The binder covered a surface made of an exposed strand edge and a neighbouring helical patch of hydrophobic and basic side chains. This surface belonged to a resolvase/invertase-type recombinase catalytic domain-containing protein from Chloroflexi bacterium ADurb.Bin360. All the structures and binding effects described here were computed, and none was measured.

Target sequence: MDELNLTGKRIAFYTRSRDLEPDFGRAMQEDGCADFVTRHGGSITQRFADVKVSGEYPHAFPGLTALEQACIAGEVDYIVVYSSDRIMRNRAQWSHLHAILDTGVEILFATENLVLQRSPETA

Starting binder, 67 residues: QKQYRVTTRLFLKAMLEILAEEYGEEVKENLTEKEMNKIAEKAFDKNDEMLVKAFKRAAEIVKEENQ

Co-folded model of the target and the binder:
Amino acid sequence: MDELNLTGKRIAFYTRSRDLEPDFGRAMQEDGCADFVTRHGGSITQRFADVKVSGEYPHAFPGLTALEQACIAGEVDYIVVYSSDRIMRNRAQWSHLHAILDTGVEILFATENLVLQRSPETA
Amino acid sequence: QKQYRVTTRLFLKAMLEILAEEYGEEVKENLTEKEMNKIAEKAFDKNDEMLVKAFKRAAEIVKEENQ
Repeated sequence: MDELNLTGKRIAFYTRSRDLEPDFGRAMQEDGCADFVTRHGGSITQRFADVKVSGEYPHAFPGLTALEQACIAGEVDYIVVYSSDRIMRNRAQWSHLHAILDTGVEILFATENLVLQRSPETA
Repeated sequence: QKQYRVTTRLFLKAMLEILAEEYGEEVKENLTEKEMNKIAEKAFDKNDEMLVKAFKRAAEIVKEENQ
């Protein structure tokens, strides 16, 4: 199957965590993603984060917005996320994901061995 | 470790399949990615877990195709 080689790539770590969720805290997610990236020859070069405020429905994702802007600016080759549920819980996140994928950046899910990428296009 | 690749088109197709199976929506053929995205966006008000469900379904399809 496809061998993933991250040597020399610009890799953005994205995380979404809860203040009261110790098992999925930012440090644990970052360690898992860094280990994944290192095993494939790379290192994390940028970091973006969102935190869910308990008891409120999130309407904005400033960390994901900043990540999207970096992708549009051509500053990112890959995004690494701990697991799919960190970035796929809300329709507002989908709007950002769709825009990011349109830039050609690929999203790596470190614990799931999955890649989300845009569809091949006939130019 | 092998990486399984999910495309945006497969992801959106999985969303439409969930809509048909769980909410009785009609599945149309030969939709463009834009058309699929428009339909999928209507579904987010129905199910907060739609994205994660669809992605896992798309992942299962890719894994089965590579067995």

In the starting model, the binder's short strand paired with the target's backbone at Asn113, Val115 and Gln117. Its three helices lay against the target's Met88, Arg91, Trp94, Leu114 and Leu116. Each mutant was made from the reference, meaning the best design up to that point, and compared with it.

The first mutant changed lysine 63 to tyrosine in the binder's third helix, where the lysine only grazed the target's Leu114. Predicted affinity was essentially unchanged, and the starting design remained the reference. The tyrosine rested on Leu114 and hydrogen-bonded to the backbone of the target's Glu112, contacts that were probably too peripheral to matter.

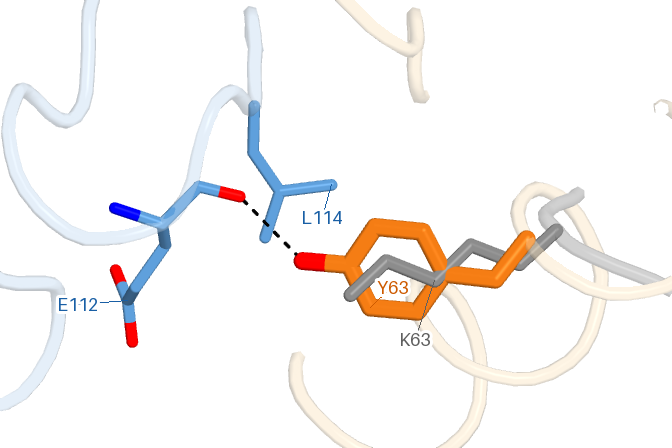
Lysine 63 to tyrosine near Glu112 and Leu114, with the old side chain gray, the new one orange and target residues blue. In every panel, a dashed line is a polar contact in that particular model; the text follows the consensus of the predictions, so the two can differ.

Threonine 7, at the end of the binder's strand and against the target's Ser119, was changed to proline. The mutation was predicted to be tolerated but was not kept. Proline made the same contact, and the strand pairing apparently did not need a backbone NH at this position.

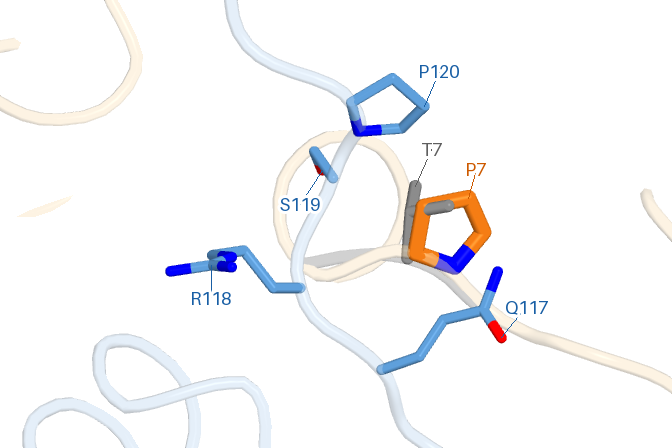
Threonine 7 to proline beside target residues Gln117 to Pro120.

The next mutant combined glutamine 3 to methionine, leucine 12 to phenylalanine and alanine 59 to methionine. On the target, the glutamine had touched Leu4 and Phe36 and hydrogen-bonded to Asn113, while the leucine had met Trp94 and the alanine Leu114. This combination was inferior by the score and was dropped. Both methionines reached additional residues, but the hydrogen bond was lost, and binder Phe11 and Met15 lost contact with target Leu116 and Trp94, respectively. The added bulk may have displaced existing packing.

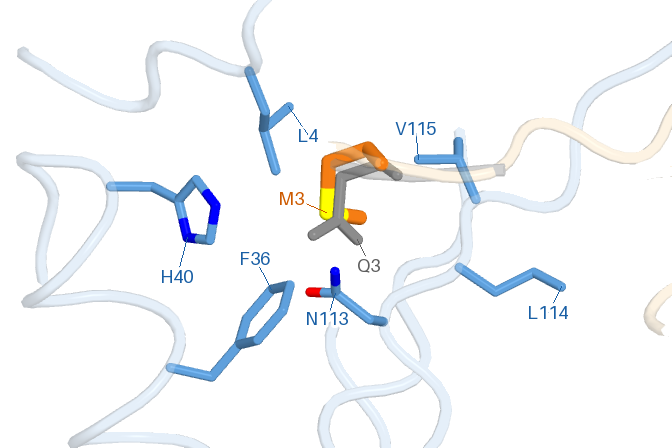
Glutamine 3 to methionine among the target's Leu4, Phe36, His40 and Asn113 to Val115.

Valine 6 to tryptophan was tried with methionine 15 to tyrosine and phenylalanine 44 to glycine. The valine had paired with the target's strand and touched its Leu116, the other two had lain on its Trp94, and the phenylalanine had also met its Arg91. Predicted affinity fell sharply, and the mutant was discarded. No reliable complex emerged, so there were no new contacts to inspect. Crowding at the strand, loss of an aromatic ring and a helix destabilized by glycine were all plausible causes.

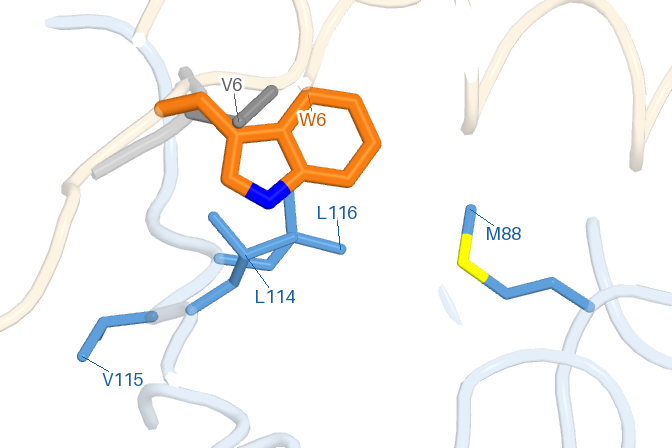
Valine 6 to tryptophan, with the target's Met88 and Leu114 to Leu116.

In the binder's second helix, asparagine 37, which hydrogen-bonded to the target's Trp94, became tryptophan. This mutation was expected to enhance affinity, and the mutant became the reference. The new indole spread across the target's Trp94, His98 and Leu101. It probably buried hydrophobic surface that the small amide had left open, enough to outweigh the hydrogen bond and a few packing contacts lost elsewhere.

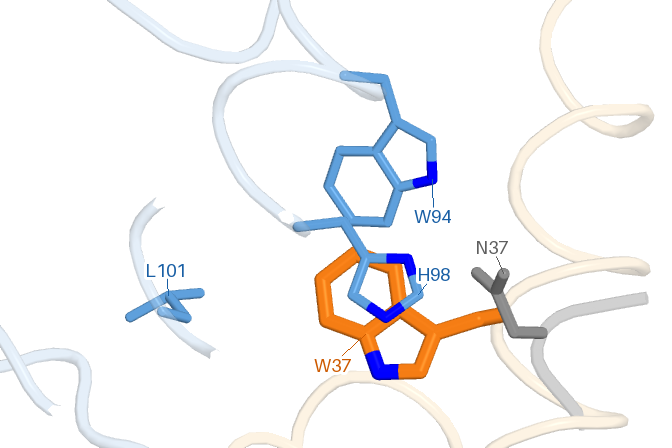
Asparagine 37 to tryptophan beside the target's Trp94, His98 and Leu101.

On that background came alanine 40 to threonine, aspartate 48 to glutamine and leucine 51 to alanine. The alanine and leucine had both touched the target's Trp94, while the aspartate, in a loop, only brushed its Tyr57 and Arg89. Predicted affinity increased, and all three mutations entered the reference. Binder Thr40 packed against Trp94 and hydrogen-bonded to it, Ala51 met both Trp94 and the target's Met88, and Gln48 stayed marginal. The binder's Leu12 and Met15 also regained contact with Trp94. The helices may have settled more snugly around that ring, although no single mutation could be credited.

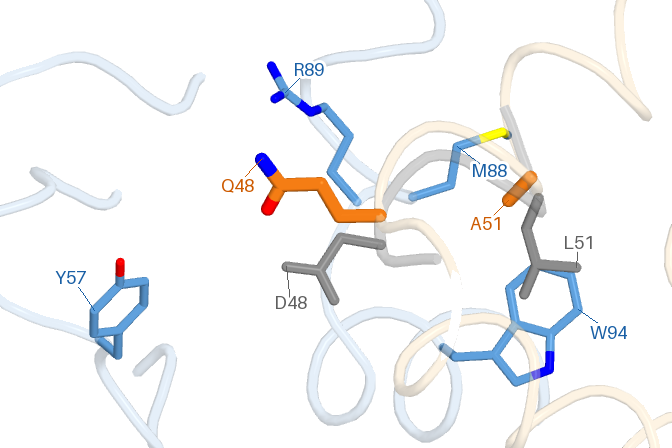
Leucine 51 to alanine and aspartate 48 to glutamine, with the target's Tyr57, Met88, Arg89 and Trp94.

Phenylalanine 11 to tyrosine altered a first-helix residue that lay against the target's Met88, Trp94 and Leu116. The score hardly moved, so the reference stood. Tyrosine kept all three contacts, suggesting that there was room for a hydroxyl but little to gain from it.

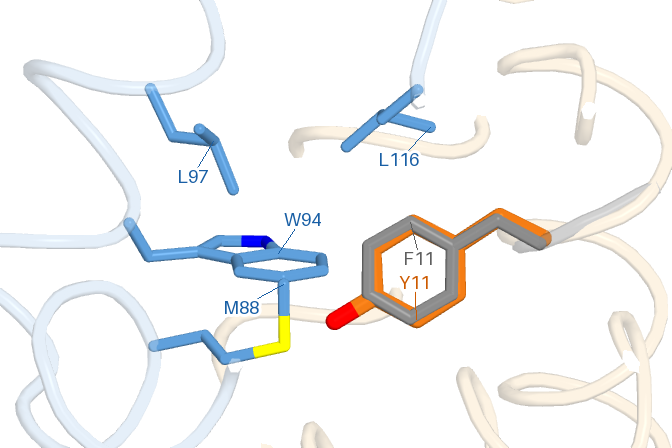
Phenylalanine 11 to tyrosine among the target's Met88, Trp94, Leu97 and Leu116.

Another mutant carried threonine 8 to glutamine, glutamate 33 to glutamine and valine 52 to phenylalanine. The threonine had touched the target's Leu101 and Arg118 and, like the glutamate, hydrogen-bonded to its Ser119. The valine had sat on its Asp85 and Met88. Together these mutations were predicted to be severely damaging, and none was retained. Both bonds to the Ser119 side chain disappeared, binder Phe52 traded Met88 for the target's Ser84, and binder Trp37 came away from target Leu97 and Leu101. The larger side chains may have lifted the binder off the helical patch.

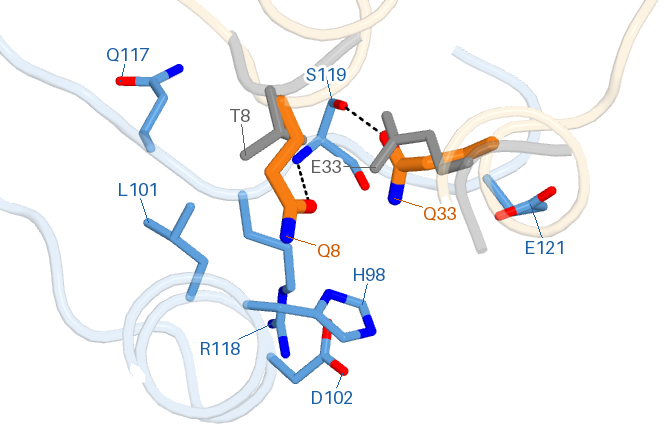
Threonine 8 to glutamine and glutamate 33 to glutamine, with the target's His98, Leu101, Asp102, Gln117 to Ser119 and Glu121.

Lysine 56 of the third helix, in only glancing contact with the target's Ser84 and Glu112, was changed to tyrosine. Predicted affinity stayed level, and the lysine was kept. The tyrosine lay against Glu112 and hydrogen-bonded to it, but a bond at the rim probably offered little over hydration.

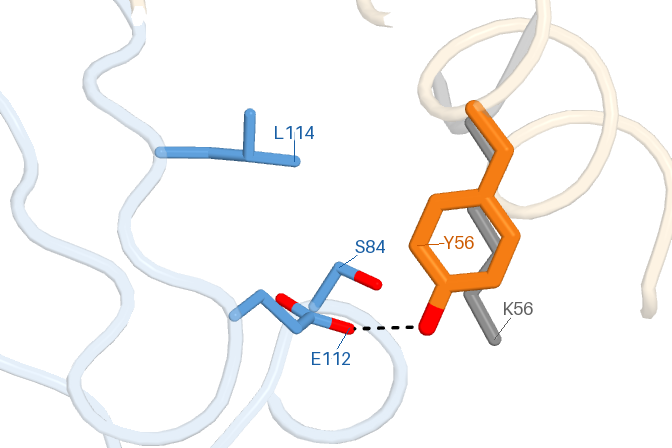
Lysine 56 to tyrosine near the target's Ser84, Glu112 and Leu114.

Phenylalanine 11 to methionine replaced the ring that met the target's Met88, Trp94 and Leu116. It was predicted to be tolerated, leaving the reference as it was. Methionine held Trp94 and Leu116 without reaching Met88. Taken with the tyrosine result, this suggested that a sizeable, mostly nonpolar side chain sufficed here, aromatic or otherwise.

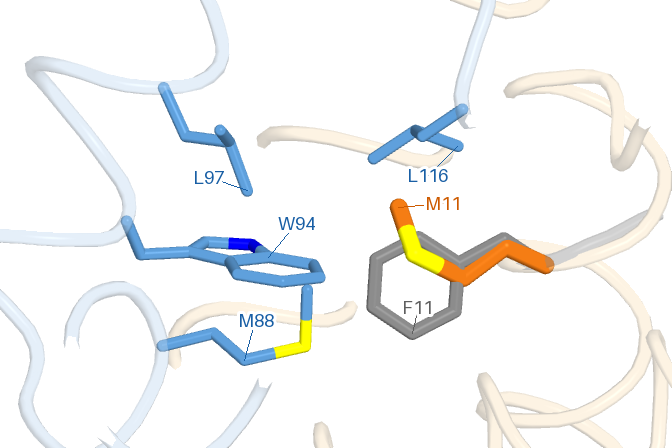
Phenylalanine 11 to methionine, with the target's Met88, Trp94, Leu97 and Leu116.

Threonine 7 to tyrosine, tryptophan 37 to serine and glutamate 49 to glutamine were then made together. On the target, the threonine had touched Ser119, the tryptophan had covered Trp94, Leu97, His98 and Leu101, and the glutamate had formed a salt bridge with Arg89. Predicted affinity was lower, and the mutant was set aside. Binder Tyr7 added contacts with target Gln117 and Pro120, but Ser37 reached only His98, and Gln49 touched Arg89 without the charge pairing. Given the earlier gain from tryptophan alone, its removal was the likeliest cause.

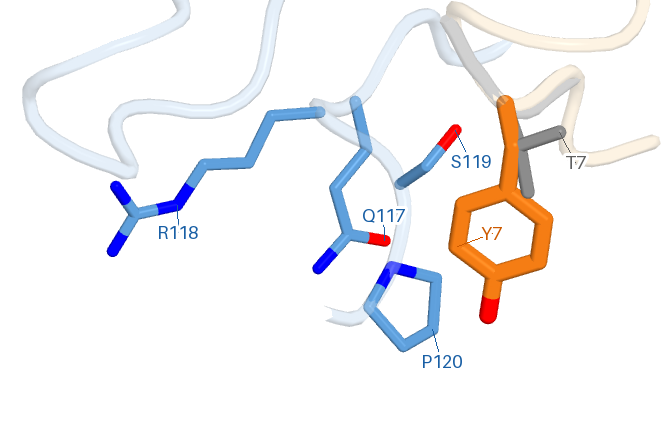
Threonine 7 to tyrosine alongside target residues Gln117 to Pro120.

Aspartate 45 to threonine changed a second-helix residue that formed a salt bridge with the target's Arg91. The predicted effect was neutral, and the mutation was not adopted. Threonine made no lasting contact with the target. The bridge thus seemed dispensable, perhaps because binder Glu41 also paired with that arginine.

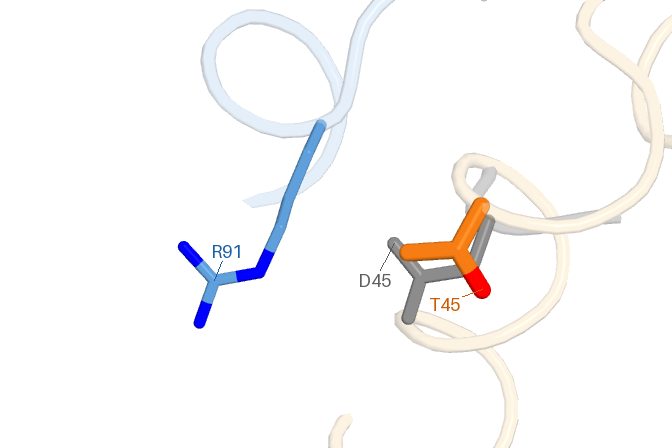
Aspartate 45 to threonine near the target's Arg91.

The following mutant joined methionine 15 to phenylalanine, tryptophan 37 to phenylalanine and phenylalanine 55 to leucine. The first two positions had both contacted the target's Trp94, the tryptophan extending to its Leu97, His98 and Leu101. Phenylalanine 55 had nestled among its Ser84, Met88, Phe109, Leu114 and Leu116. The set was expected to reduce affinity and was rejected. Binder Phe15 still met Trp94, but Phe37 missed Leu97 and Leu101, and Leu55 missed Ser84 and Leu116. Both hydrophobic sites were probably underfilled, though their contributions could not be separated.

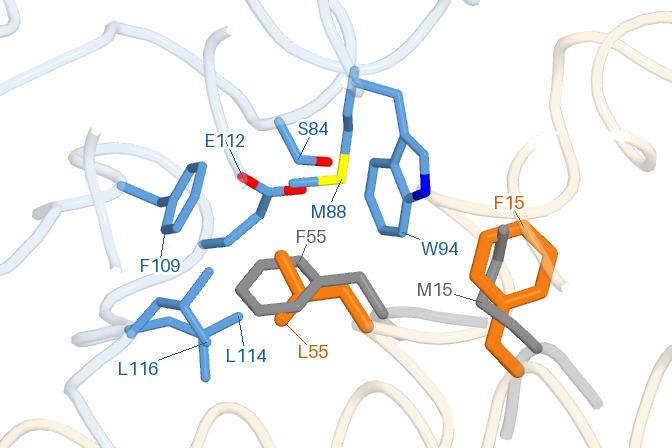
Phenylalanine 55 to leucine and methionine 15 to phenylalanine, with the target's Ser84, Met88, Trp94, Phe109, Glu112, Leu114 and Leu116.

Lysine 63, with its slight contact to the target's Leu114, was next changed to proline. Predicted affinity decreased, so the reference was retained. Proline had no consistent target contact, and the interface offered little explanation. Since tyrosine had been tolerated here, proline's disruption of the helical backbone was a likelier cause than loss of the lysine.

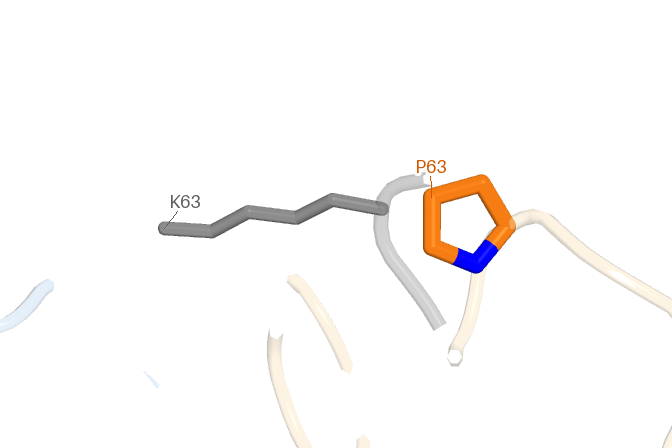
Lysine 63 to proline, with the old binder superimposed on the new pose and no target residue near enough to show.

Arginine 5 to leucine and valine 6 to alanine, both in the strand, were combined with valine 52 to isoleucine. The arginine had formed a salt bridge with the target's Glu106 and a hydrogen bond with its Gln117. Valine 6 had paired with the target's backbone, and valine 52 had touched its Asp85 and Met88. This mutant was far inferior by the score and went no further. The backbone pairing at position 6 survived, but binder Leu5 lost both polar interactions, and Ile52 exchanged Asp85 for the target's Arg89. Losing the charge pair may have compounded alanine's weaker preference for a strand.

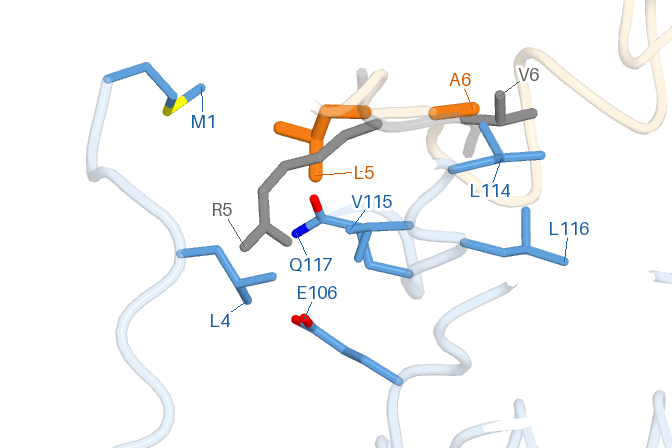
Arginine 5 to leucine and valine 6 to alanine, with the target's Met1, Leu4, Glu106 and Leu114 to Gln117.

Tyrosine 4 to histidine came with alanine 51 to asparagine and asparagine 66 to serine. The tyrosine had paired through its backbone with the target's Val115, the alanine had met its Met88 and Trp94, and asparagine 66 had made no stable contact. Predicted affinity was much lower, and the reference was unchanged. Binder His4 kept the pairing, Ser66 grazed the target's Met1, and Asn51 kept its neighbours while hydrogen-bonding to the Met88 backbone. These contacts did not explain so large a drop, although a polar amide may have been costly to bury at position 51.

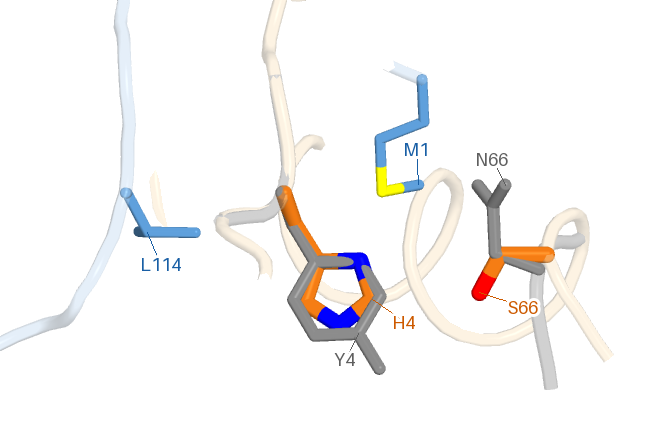
Tyrosine 4 to histidine and asparagine 66 to serine, with the target's Met1 and Leu114.

Glutamine 48 to aspartate restored the original loop residue, where glutamine had only skimmed the target's Met88 and Arg89. Predicted affinity was about the same, and glutamine stayed. The aspartate formed a salt bridge with Arg89 while binder Glu49 lost its own, so one acid apparently replaced another. This suggested that the earlier gain had come from position 40, position 51 or both.

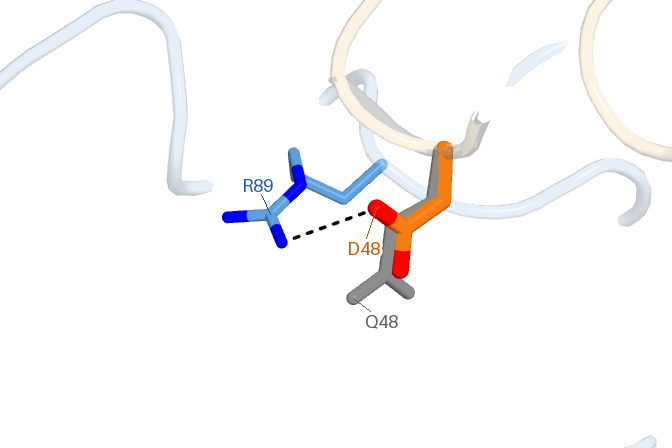
Glutamine 48 to aspartate beside the target's Arg89.

Glutamate 41 to leucine was combined with phenylalanine 44 to histidine and phenylalanine 55 to tyrosine. On the target, the glutamate had paired with Arg91, phenylalanine 44 had spanned Arg89, Asn90, Arg91 and Trp94, and phenylalanine 55 had filled the pocket around Phe109. The combination was predicted to be damaging and was not kept. Binder Leu41 packed on Arg91 and Trp94 without a salt bridge, and His44 no longer reached Arg89. Binder Tyr55 kept its packing and added hydrogen bonds to the target's Val115 and Leu116 backbone. The lost charge pair or the greater polarity of either ring could have been responsible.

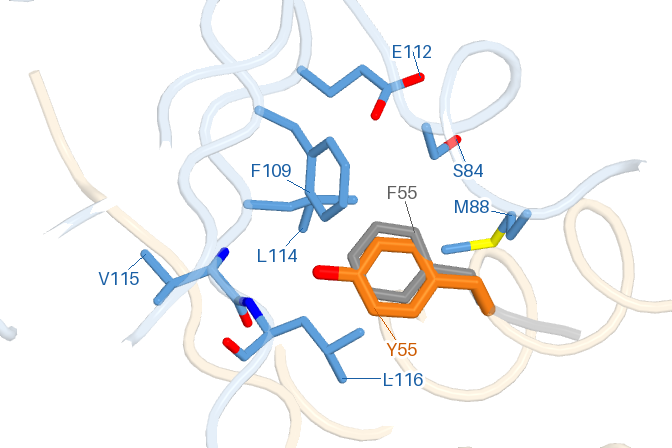
Phenylalanine 55 to tyrosine among the target's Ser84, Met88, Phe109, Glu112 and Leu114 to Leu116.

The best design overall carried asparagine 37 to tryptophan, alanine 40 to threonine, aspartate 48 to glutamine and leucine 51 to alanine. Its predicted affinity was higher than that of the starting binder, and its interface was modelled with confidence.

Final binder: QKQYRVTTRLFLKAMLEILAEEYGEEVKENLTEKEMWKITEKAFDKNQEMAVKAFKRAAEIVKEENQ

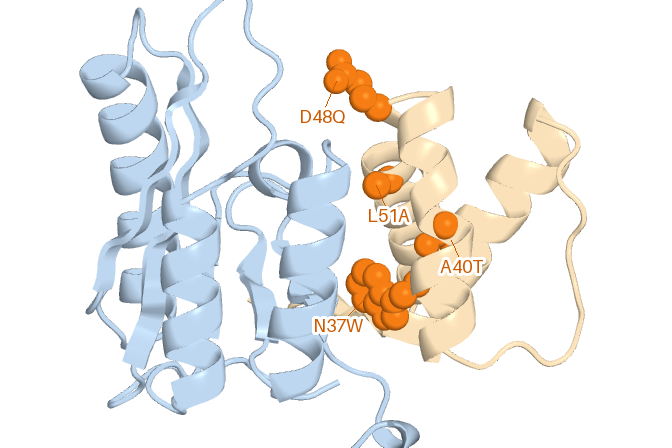
The whole final complex, with the target pale blue, the binder pale orange and the side chains that differ from the start as orange spheres.

For this target, the predictions favored a binder strand paired with the target's Val115 and Gln117, alongside close packing around the target's Trp94. The clearest preference was for tryptophan at binder position 37, broad enough to stretch from Trp94 to Leu101. Threonine at 40 and alanine at 51 were favored together, and position 11 accepted phenylalanine, tyrosine or methionine. The best model also relied on binder Phe44 over target Arg91 and Trp94, Phe55 in the pocket at target Phe109, Val52 on target Met88, Arg5 opposite target Glu106 and Thr8 bonded to target Ser119. These preferences, like that for valine at binder position 6, were less certain because those residues were only changed in combination.

The predictions argued against proline in the third helix at position 63 and, more tentatively, against smaller side chains at 37 or 55, extra bulk at 8 or 52, and a polar residue at 51. They gave no appreciable reward for added hydrogen bonds at rim positions 56 and 63, or for acids at 45 and 48 when a neighbouring acid already engaged the same target arginine.